Fitting a nanobody to a Pontixanthobacter monooxygenase

The surface this nanobody covers is a largely hydrophobic stretch of helix, together with neighbouring strands and loops, on an antibiotic biosynthesis monooxygenase from Pontixanthobacter. Every structure and every judgment about binding here comes from computation, with no experiment behind it.

The target sequence is: MITVIGKIKLPVDQVEKAREALVKAVAATRAEEGCIEYNFAEDVTEPGVLRISEVWDSKERLAPHFKSAHMVEFMTVAATLDVTERKVTMYEVSGSTPL

The starting nanobody is: QVQLQESGGGLVQAGGSLRLSCAVSGSISDIEFEGWYRQAPGKQREFVASIILGRNKAYRDSVKGRFTISRDNAKNTVYLQMNSLKPEDTAVYYCNALLNPFSLLYGGDEYWGQGTQVTVSS

Modelled complex:
């Protein structure tokens, strides 16, 4: 099981463009095999910061995601964004317990 | 393991054209993103244009319709055709390559050329 946690920051005036593109990309990604969770969330205390959380069955399930038509389409928009303060980490997880 | 060499910069009058070239060498079969960025004096480096997976193109809004990115696969060279140049296009232009286009969001290995100066006089 793979968990991805992180953040990106972009200029506040670019958040709407990112949001519009992400709504489509998130919906399509959540339909992929092996995608358990896929979320981008606006940080309520830091304008321009998007928090990233993903859960995938395995690396093998995550790998096709990067070549999917919906993610390639999203990347044509993402390339036009002035992204700063990238911090994104993938964790290999051996287990989980609901709280 | 990827090297980038820009050329084609120079001085041009407003309304003129230039073509920038970026020769790409090394482990080029692993590259999935090639792009152009620019930096004017006293400003942050900004995106200009890109090719993703060798085919999907993206442009900064202010250059759409004026600039065209292309690739010659036989020469492993990326071009930026710049038409209808304006004084505000004056900058050092950098060629960039990523092994994974998601490095734009997640970070990762990226390769840069040394830059080429473009000066547009009014």
């Amino acid at each position: 099981m793979i968990t991805v946690i992180g953040k990106i920051k972009l200029p506040v005036d670019q958040v709407e463009k990112a949001r519009e593109a992400l709504v489509k990309a998130v919906a399509a990604t959540r339909a992929e095999e092996g995608c358990i969770e896929y979320n981008f969330a606006e940080d309520v205390t830091e304008p321009g910061v998007l928090r990233i959380s993903e859960v995938w069955d395995s690396k093998e399930r995550l790998a096709p995601h990067f070549k999917s038509a919906h993610m390639v389409e999203f990347m044509t928009v993402a390339a036009t964004l002035d992204v700063t303060e990238r911090k994104v980490t993938m964790y290999e997880v051996s287990g989980s317990t609901p709280l | 393991q990827v090297q980038l060499q820009e050329s084609g910069g120079g001085l041009v009058q407003a309304g003129g054209s230039l073509r920038l070239s970026c020769a790409v060498s090394g482990s080029i079969s692993d590259i999935e993103f090639e792009g152009w960025y620019r930096q004017a004096p006293g400003k942050q480096r900004e995106f200009v244009a890109s090719i993703i997976l060798g085919r999907n193109k993206a442009y900064r809004d202010s250059v759409k319709g004026r600039f065209t990115i292309s690739r010659d696969n036989a020469k492993n060279t990326v071009y930026l055709q710049m038409n209808s140049l304006k004084p505000e296009d004056t900058a050092v232009y950098y060629c960039n390559a990523l092994l994974n286009p998601f490095s734009l969001l997640y970070g990762g290995d990226e390769y840069w050329g040394q830059g080429t100066q473009v000066t547009v006089s009014s």

Residues are numbered sequentially along each chain, not by an antibody scheme. Each trial mutates the incumbent, the best design so far, and is compared with it.

What happens when F102N and L105K change the binder's third binding loop, CDR3? Phe102 rests against target Phe66, Met71 and Met75, and Leu105 against target Phe74. The design ranks far worse, and no reliable pose emerges. Polar side chains probably suit this greasy patch poorly, though neither mutation can be blamed alone.

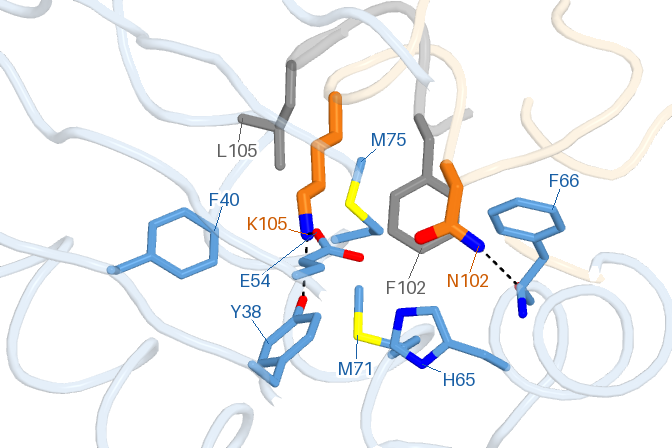
F102N and L105K near target Phe40, Phe66, Met71 and Met75, with old side chains gray, new ones orange and target residues blue. Each close-up shows one of several predicted models, with close polar atoms joined by dashes; the text goes by what most predictions agree on, which may be fewer bonds.

How does L104R fare in the same loop? Leu104 lies against target Met75 and Ala79, and its backbone hydrogen-bonds to target Arg86. This version ranks worse. Arginine keeps the backbone bond but loses both hydrophobic contacts. That loss seems to outweigh gains elsewhere, including a salt bridge from binder Glu110 to target Arg86.

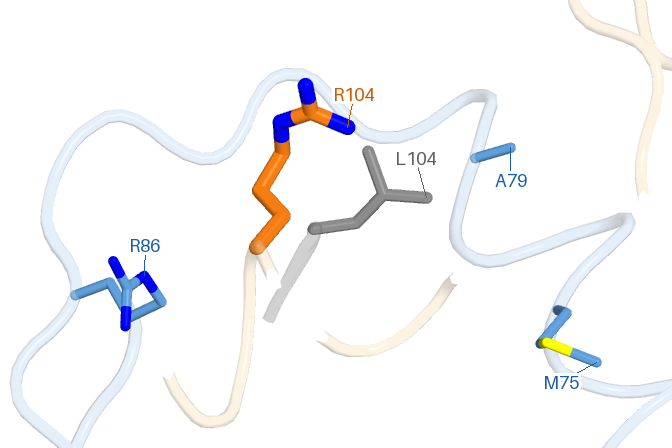
L104R beside target Met75, Ala79 and Arg86.

What does N56F do in CDR2, where Asn56 touches target Val72? The ranking is about the same, so the incumbent stays. The ring meets the same valine while binder Leu53 loses it, suggesting an even trade. A new backbone hydrogen bond from binder Phe47 to target Asp82 brings no evident advantage.

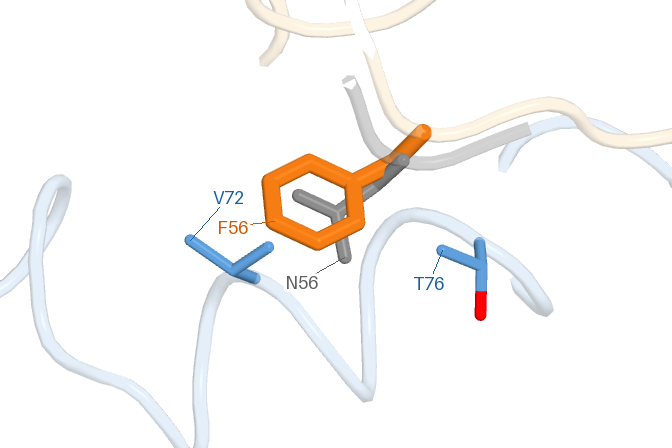
N56F beside target Val72 and Thr76.

What comes of L98R, at a CDR3 position with no steady target contact? It ranks better and becomes the incumbent. Arg98 has no steady partner either. Elsewhere, binder Phe33 gains target Ala79 and binder Leu105 gains target Met75, while binder Leu53 leaves target Val72. The benefit may be indirect, perhaps through the way the loop sits.

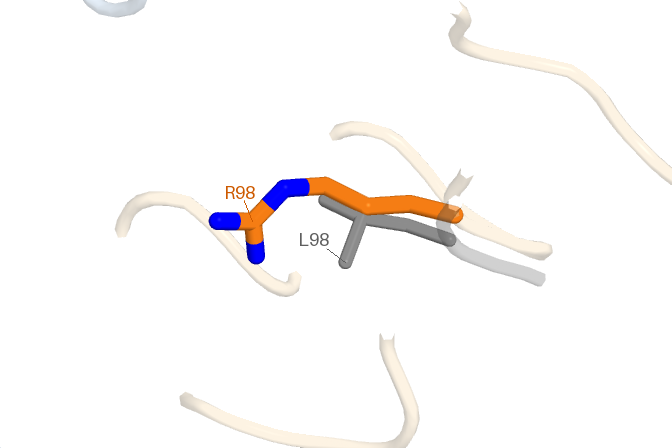
L98R, with no target residue close enough to draw.

How does L105I compare, given that binder Leu105 now touches target Phe74 and Met75? The two designs rank about level, and leucine stays. Isoleucine keeps both contacts and adds target Ile8 and Ala78, so a wider set of contacts need not improve a design.

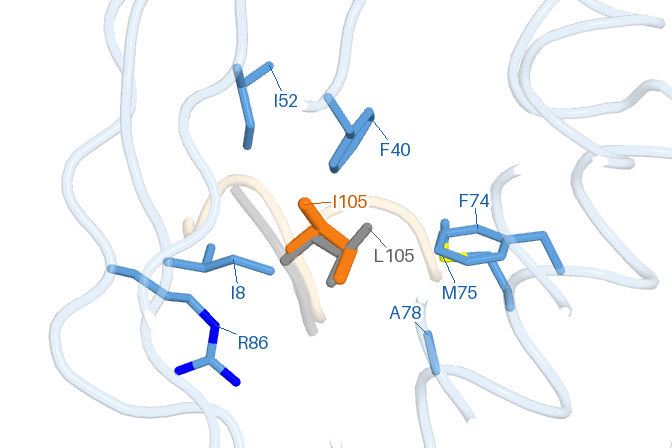
L105I among target Ile8, Phe40, Phe74, Met75 and Ala78.

What about Y59H in CDR2, where Tyr59 only grazes target Thr80? The ranking hardly moves, and the mutation is dropped. Histidine grazes the same threonine, which suggests that this peripheral contact matters little with either ring.

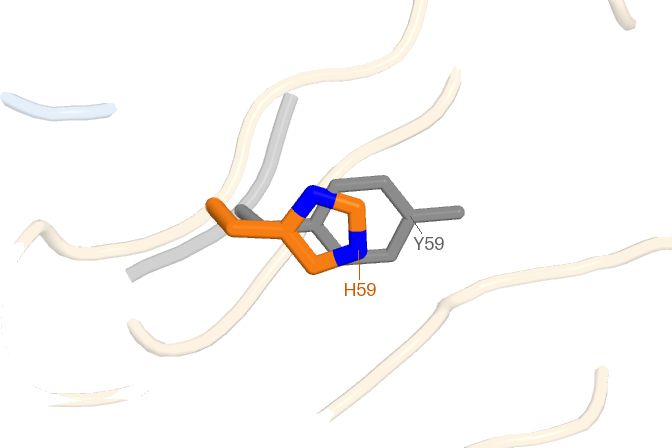
Y59H, with no target residue near enough to show.

What happens when F102Y and L105I come together? Binder Phe102 sits against target Phe66, Met71 and Met75, and binder Leu105 against target Phe74 and Met75. The pair ranks better and joins L98R in the incumbent. Tyr102 keeps the old ring's partners, while Ile105 adds target Ile8, Phe40 and Ala78, spanning helix and strands. Since L105I alone makes little difference, the tyrosine appears to matter, either by itself or by helping the isoleucine settle against Phe40.

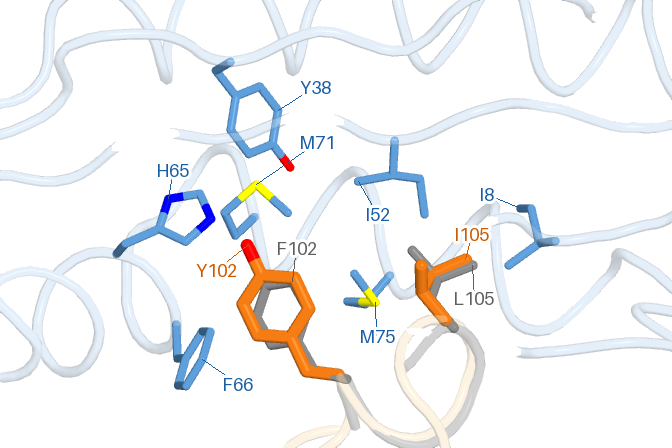
F102Y and L105I among target Ile8, Tyr38, Phe66, Met71 and Met75.

How do S50L and R98G fare? Ser50 in CDR2 just brushes target Ala79, and binder Arg98 now lies near the similarly charged target Arg86. The result ranks far worse. Leu50 meets Ala79 and Gly98 has no steady contact. Despite some new contacts elsewhere, binder Phe33, Ile52 and Pro101 lose target Ala79, Thr76 and Met75, respectively. Leucine may crowd its neighbours or glycine may loosen CDR3, and this trial cannot separate the two.

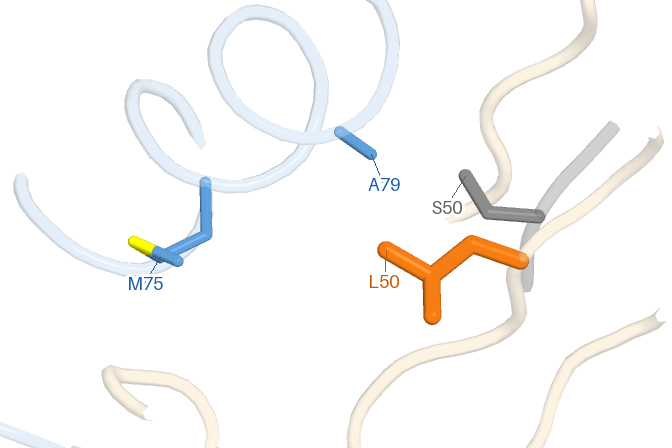
S50L beside target Met75 and Ala79.

What do I52H and Y59L do to CDR2? Binder Ile52 covers target Met75 and Thr76, while Tyr59 skims target Thr80. Together they rank worse. His52 touches target Val72 instead, Leu59 stays marginal, and binder Ile105 loses target Met75. A polar ring plausibly fits the helix less well than isoleucine, although I52H is not tested alone.

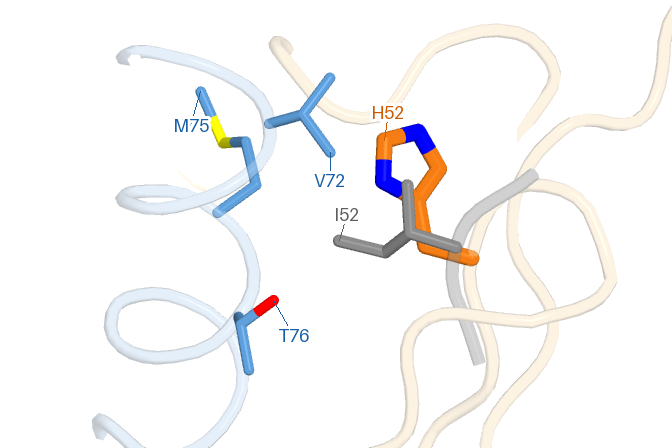
I52H beside target Val72, Met75 and Thr76.

What follows from Y102A with L104F? Binder Tyr102 contacts target Phe66, Met71 and Met75, while Leu104 contacts target Met75 and Ala79 and bonds to target Arg86. This design ranks far worse. Ala102 retains only Phe66, adding a backbone hydrogen bond to it. Phe104 keeps the leucine's contacts and adds target Ala78, but binder Ile105 loses target Ile8 and Met75. Lost bulk at 102 is a likely cause, though the ring at 104 could also disturb its neighbour.

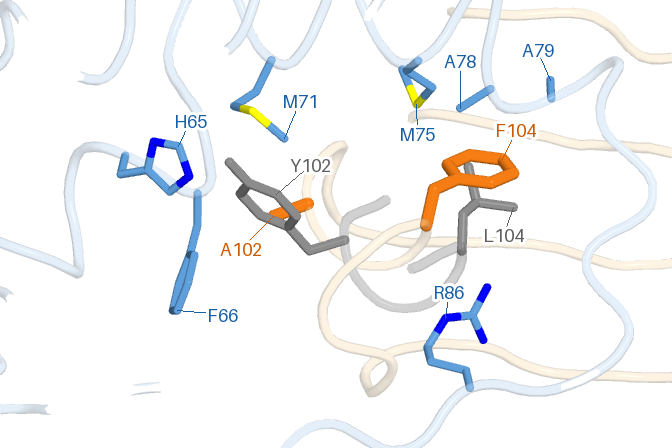
Y102A and L104F among target Phe66, Met71, Met75, Ala79 and Arg86.

Where does I105M land? Binder Ile105 nestles among target Ile8, Phe40, Phe74, Met75 and Ala78. Methionine ranks worse. It keeps all these partners except Phe40, so the pocket seems sensitive to shape as well as greasiness, preferring a branched side chain to a flexible, unbranched one.

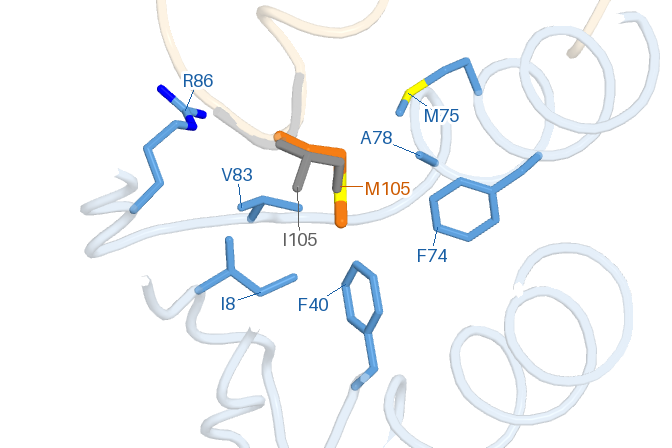
I105M among target Ile8, Phe40, Phe74, Met75 and Ala78.

What does P101N change in CDR3, where Pro101 leans on target Met75? The ranking is essentially unchanged, and proline stays. Asparagine gives up that contact for a hydrogen bond to the backbone of target Phe66, and the two effects may roughly cancel.

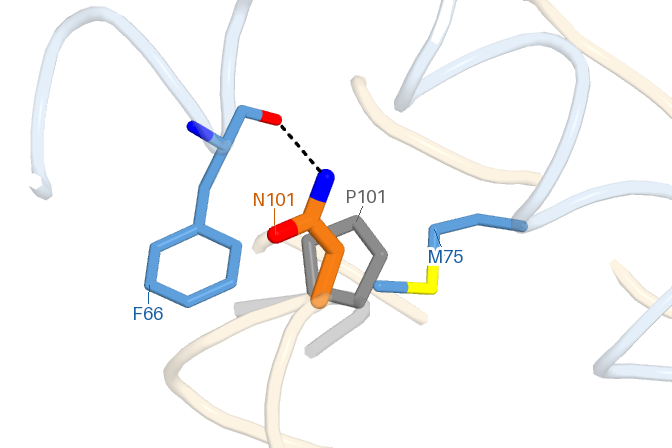
P101N beside target Phe66 and Met75.

How does the design respond to N56S and L104G? Binder Asn56 touches target Val72, while Leu104 lies on target Met75 and Ala79 and bonds to target Arg86. It ranks far worse. Both new residues make only glancing contact, and binder Pro101 and Ile105 lose target Met75 and Ile8, respectively. A new salt bridge from binder Asp61 to target Lys17 does not rescue it. Losing the leucine probably hurts, as L104R suggests, but N56S may contribute.

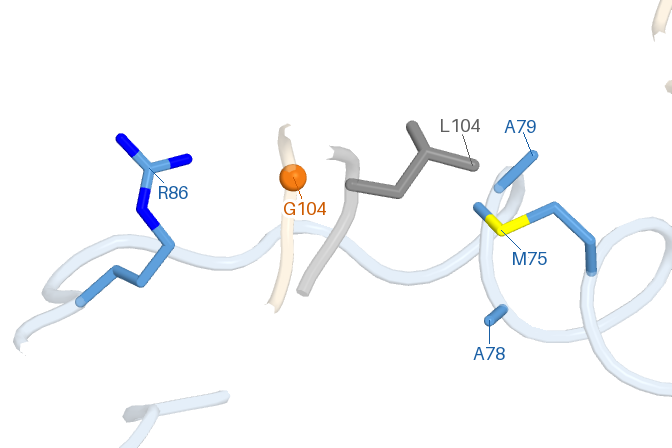
L104G near target Met75, Ala78, Ala79 and Arg86.

What is the effect of Y102L, replacing the binder ring that meets target Phe66, Met71 and Met75? The mutant ranks worse. Leucine holds Phe66 and Met75 but misses Met71, and binder Leu104 also slips off Met75. Leucine may be too short to span this patch.

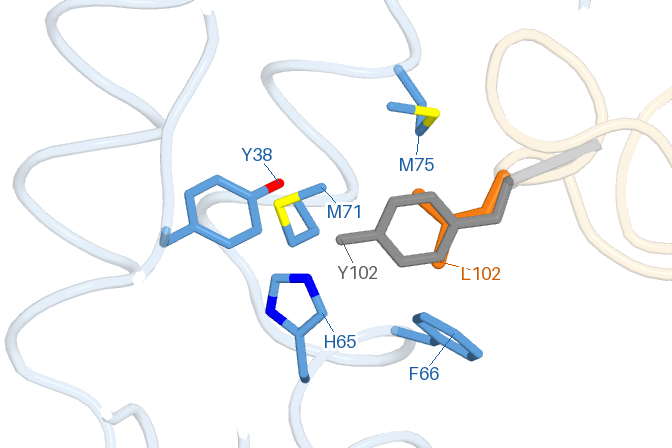
Y102L beside target Phe66, Met71 and Met75.

What about G107S in CDR3, where Gly107 lightly touches target Arg86? Serine ranks worse. It only brushes target Val88, while binder Ile105 loses target Phe40 and Phe74. Glycine's small size or backbone freedom may be what lets the loop seat that isoleucine.

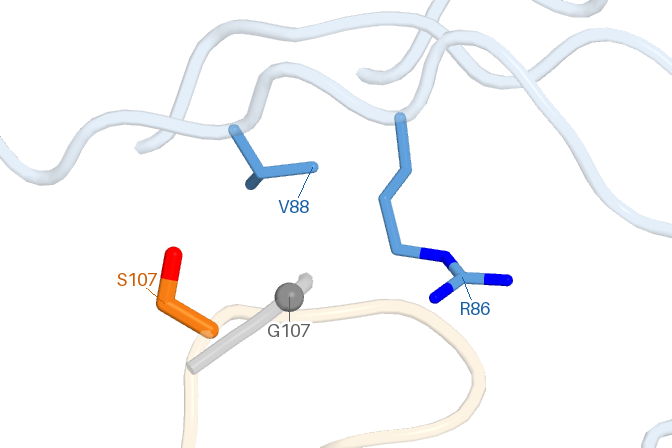
G107S near target Arg86 and Val88.

How does K57I fare in CDR2, where Lys57 scarcely reaches target Thr76? It ranks about even with the incumbent and is not kept. Isoleucine makes the same faint contact, probably too remote for its hydrophobic surface to count.

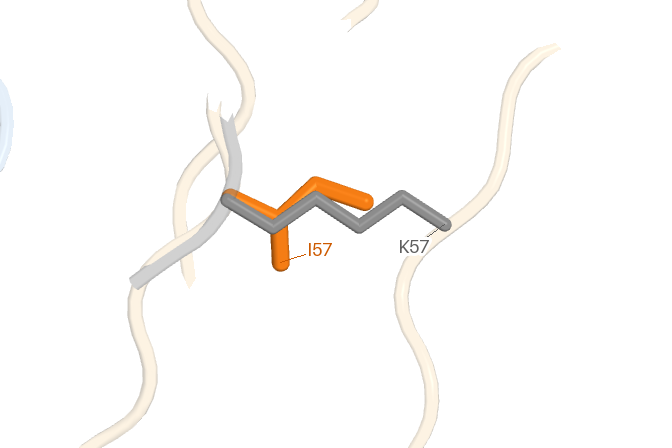
K57I, with no target residue within drawing distance.

What happens with P101Y, replacing the binder proline that rests on target Met75? The design ranks better and takes over as incumbent. Tyr101 keeps Met75, adds target Val72 and hydrogen-bonds to the backbone of target Phe66, while binder Tyr106 also gains Met75. Tyrosine seems to succeed by combining the packing that proline offers with the hydrogen bond that asparagine offers.

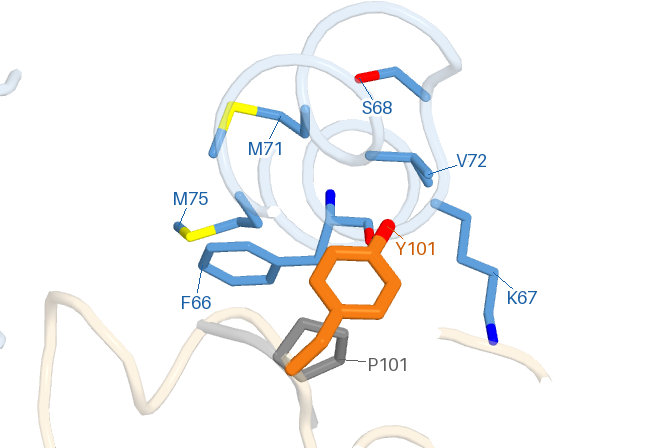
P101Y among target Phe66, Met71, Val72 and Met75.

What does Y102M do, now that binder Tyr102 lies against target Phe66 alone? It ranks about the same, so tyrosine stays. Methionine reaches target Phe66, Met71 and Met75, but binder Tyr106 loses its hydrogen bond to target Tyr38 and its packing against target Glu54 and Met75. The gains and losses may balance, and with Tyr101 present, a ring at 102 appears dispensable.

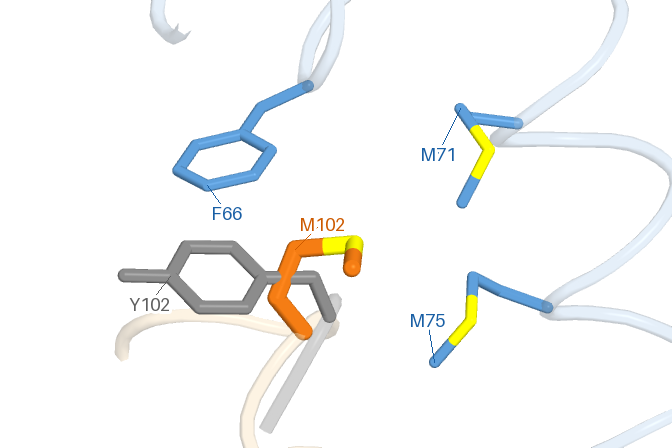
Y102M beside target Phe66, Met71 and Met75.

The best design overall carries L98R, P101Y, F102Y and L105I. It ranks far better than the start, and its interface is predicted with confidence.

Its sequence is: QVQLQESGGGLVQAGGSLRLSCAVSGSISDIEFEGWYRQAPGKQREFVASIILGRNKAYRDSVKGRFTISRDNAKNTVYLQMNSLKPEDTAVYYCNARLNYYSLIYGGDEYWGQGTQVTVSS

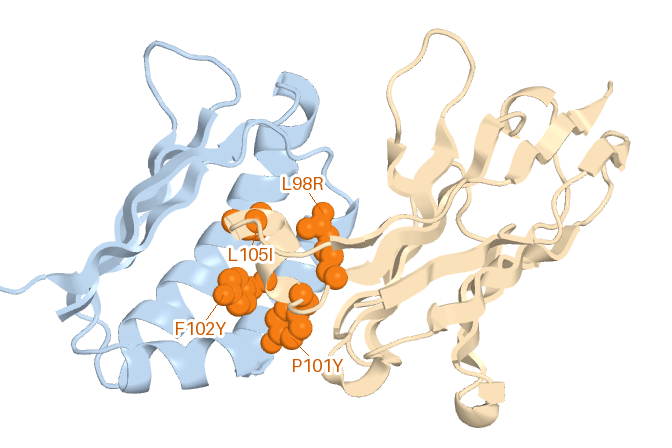
The whole final complex, with the target pale blue, the binder pale orange and the side chains that differ from the start as orange spheres.

The predictions favor a binder whose CDR3 covers the hydrophobic surface around target Met75 and reaches the strands beside it. At binder position 101, they favor a tyrosine that both packs and hydrogen-bonds. Position 102 suits a large, mostly nonpolar side chain with reach, such as tyrosine or, alongside Tyr101, methionine. Leucine at 104 covers target Met75 and Ala79 while its backbone bonds to target Arg86, and isoleucine at 105, paired with Tyr102, fills the pocket lined by target Ile8, Phe40 and Phe74. Binder Tyr106, never mutated here, adds packing and hydrogen bonds to target Tyr38 and Glu54.

Around that core, binder Phe33, Phe47, Ile52, Asn56 and Ala58 line the target helix. The predictions also favor keeping binder Arg98 and Gly107, whose value seems indirect, while the single mutations at 56, 57 and 59 make little difference. They argue against small or charged replacements in the hydrophobic part of CDR3, leucine at 102, methionine at 105, and the combinations that add bulk at 50 or polarity at 52. In these models, a salt bridge gained elsewhere does not make up for packing lost at the centre.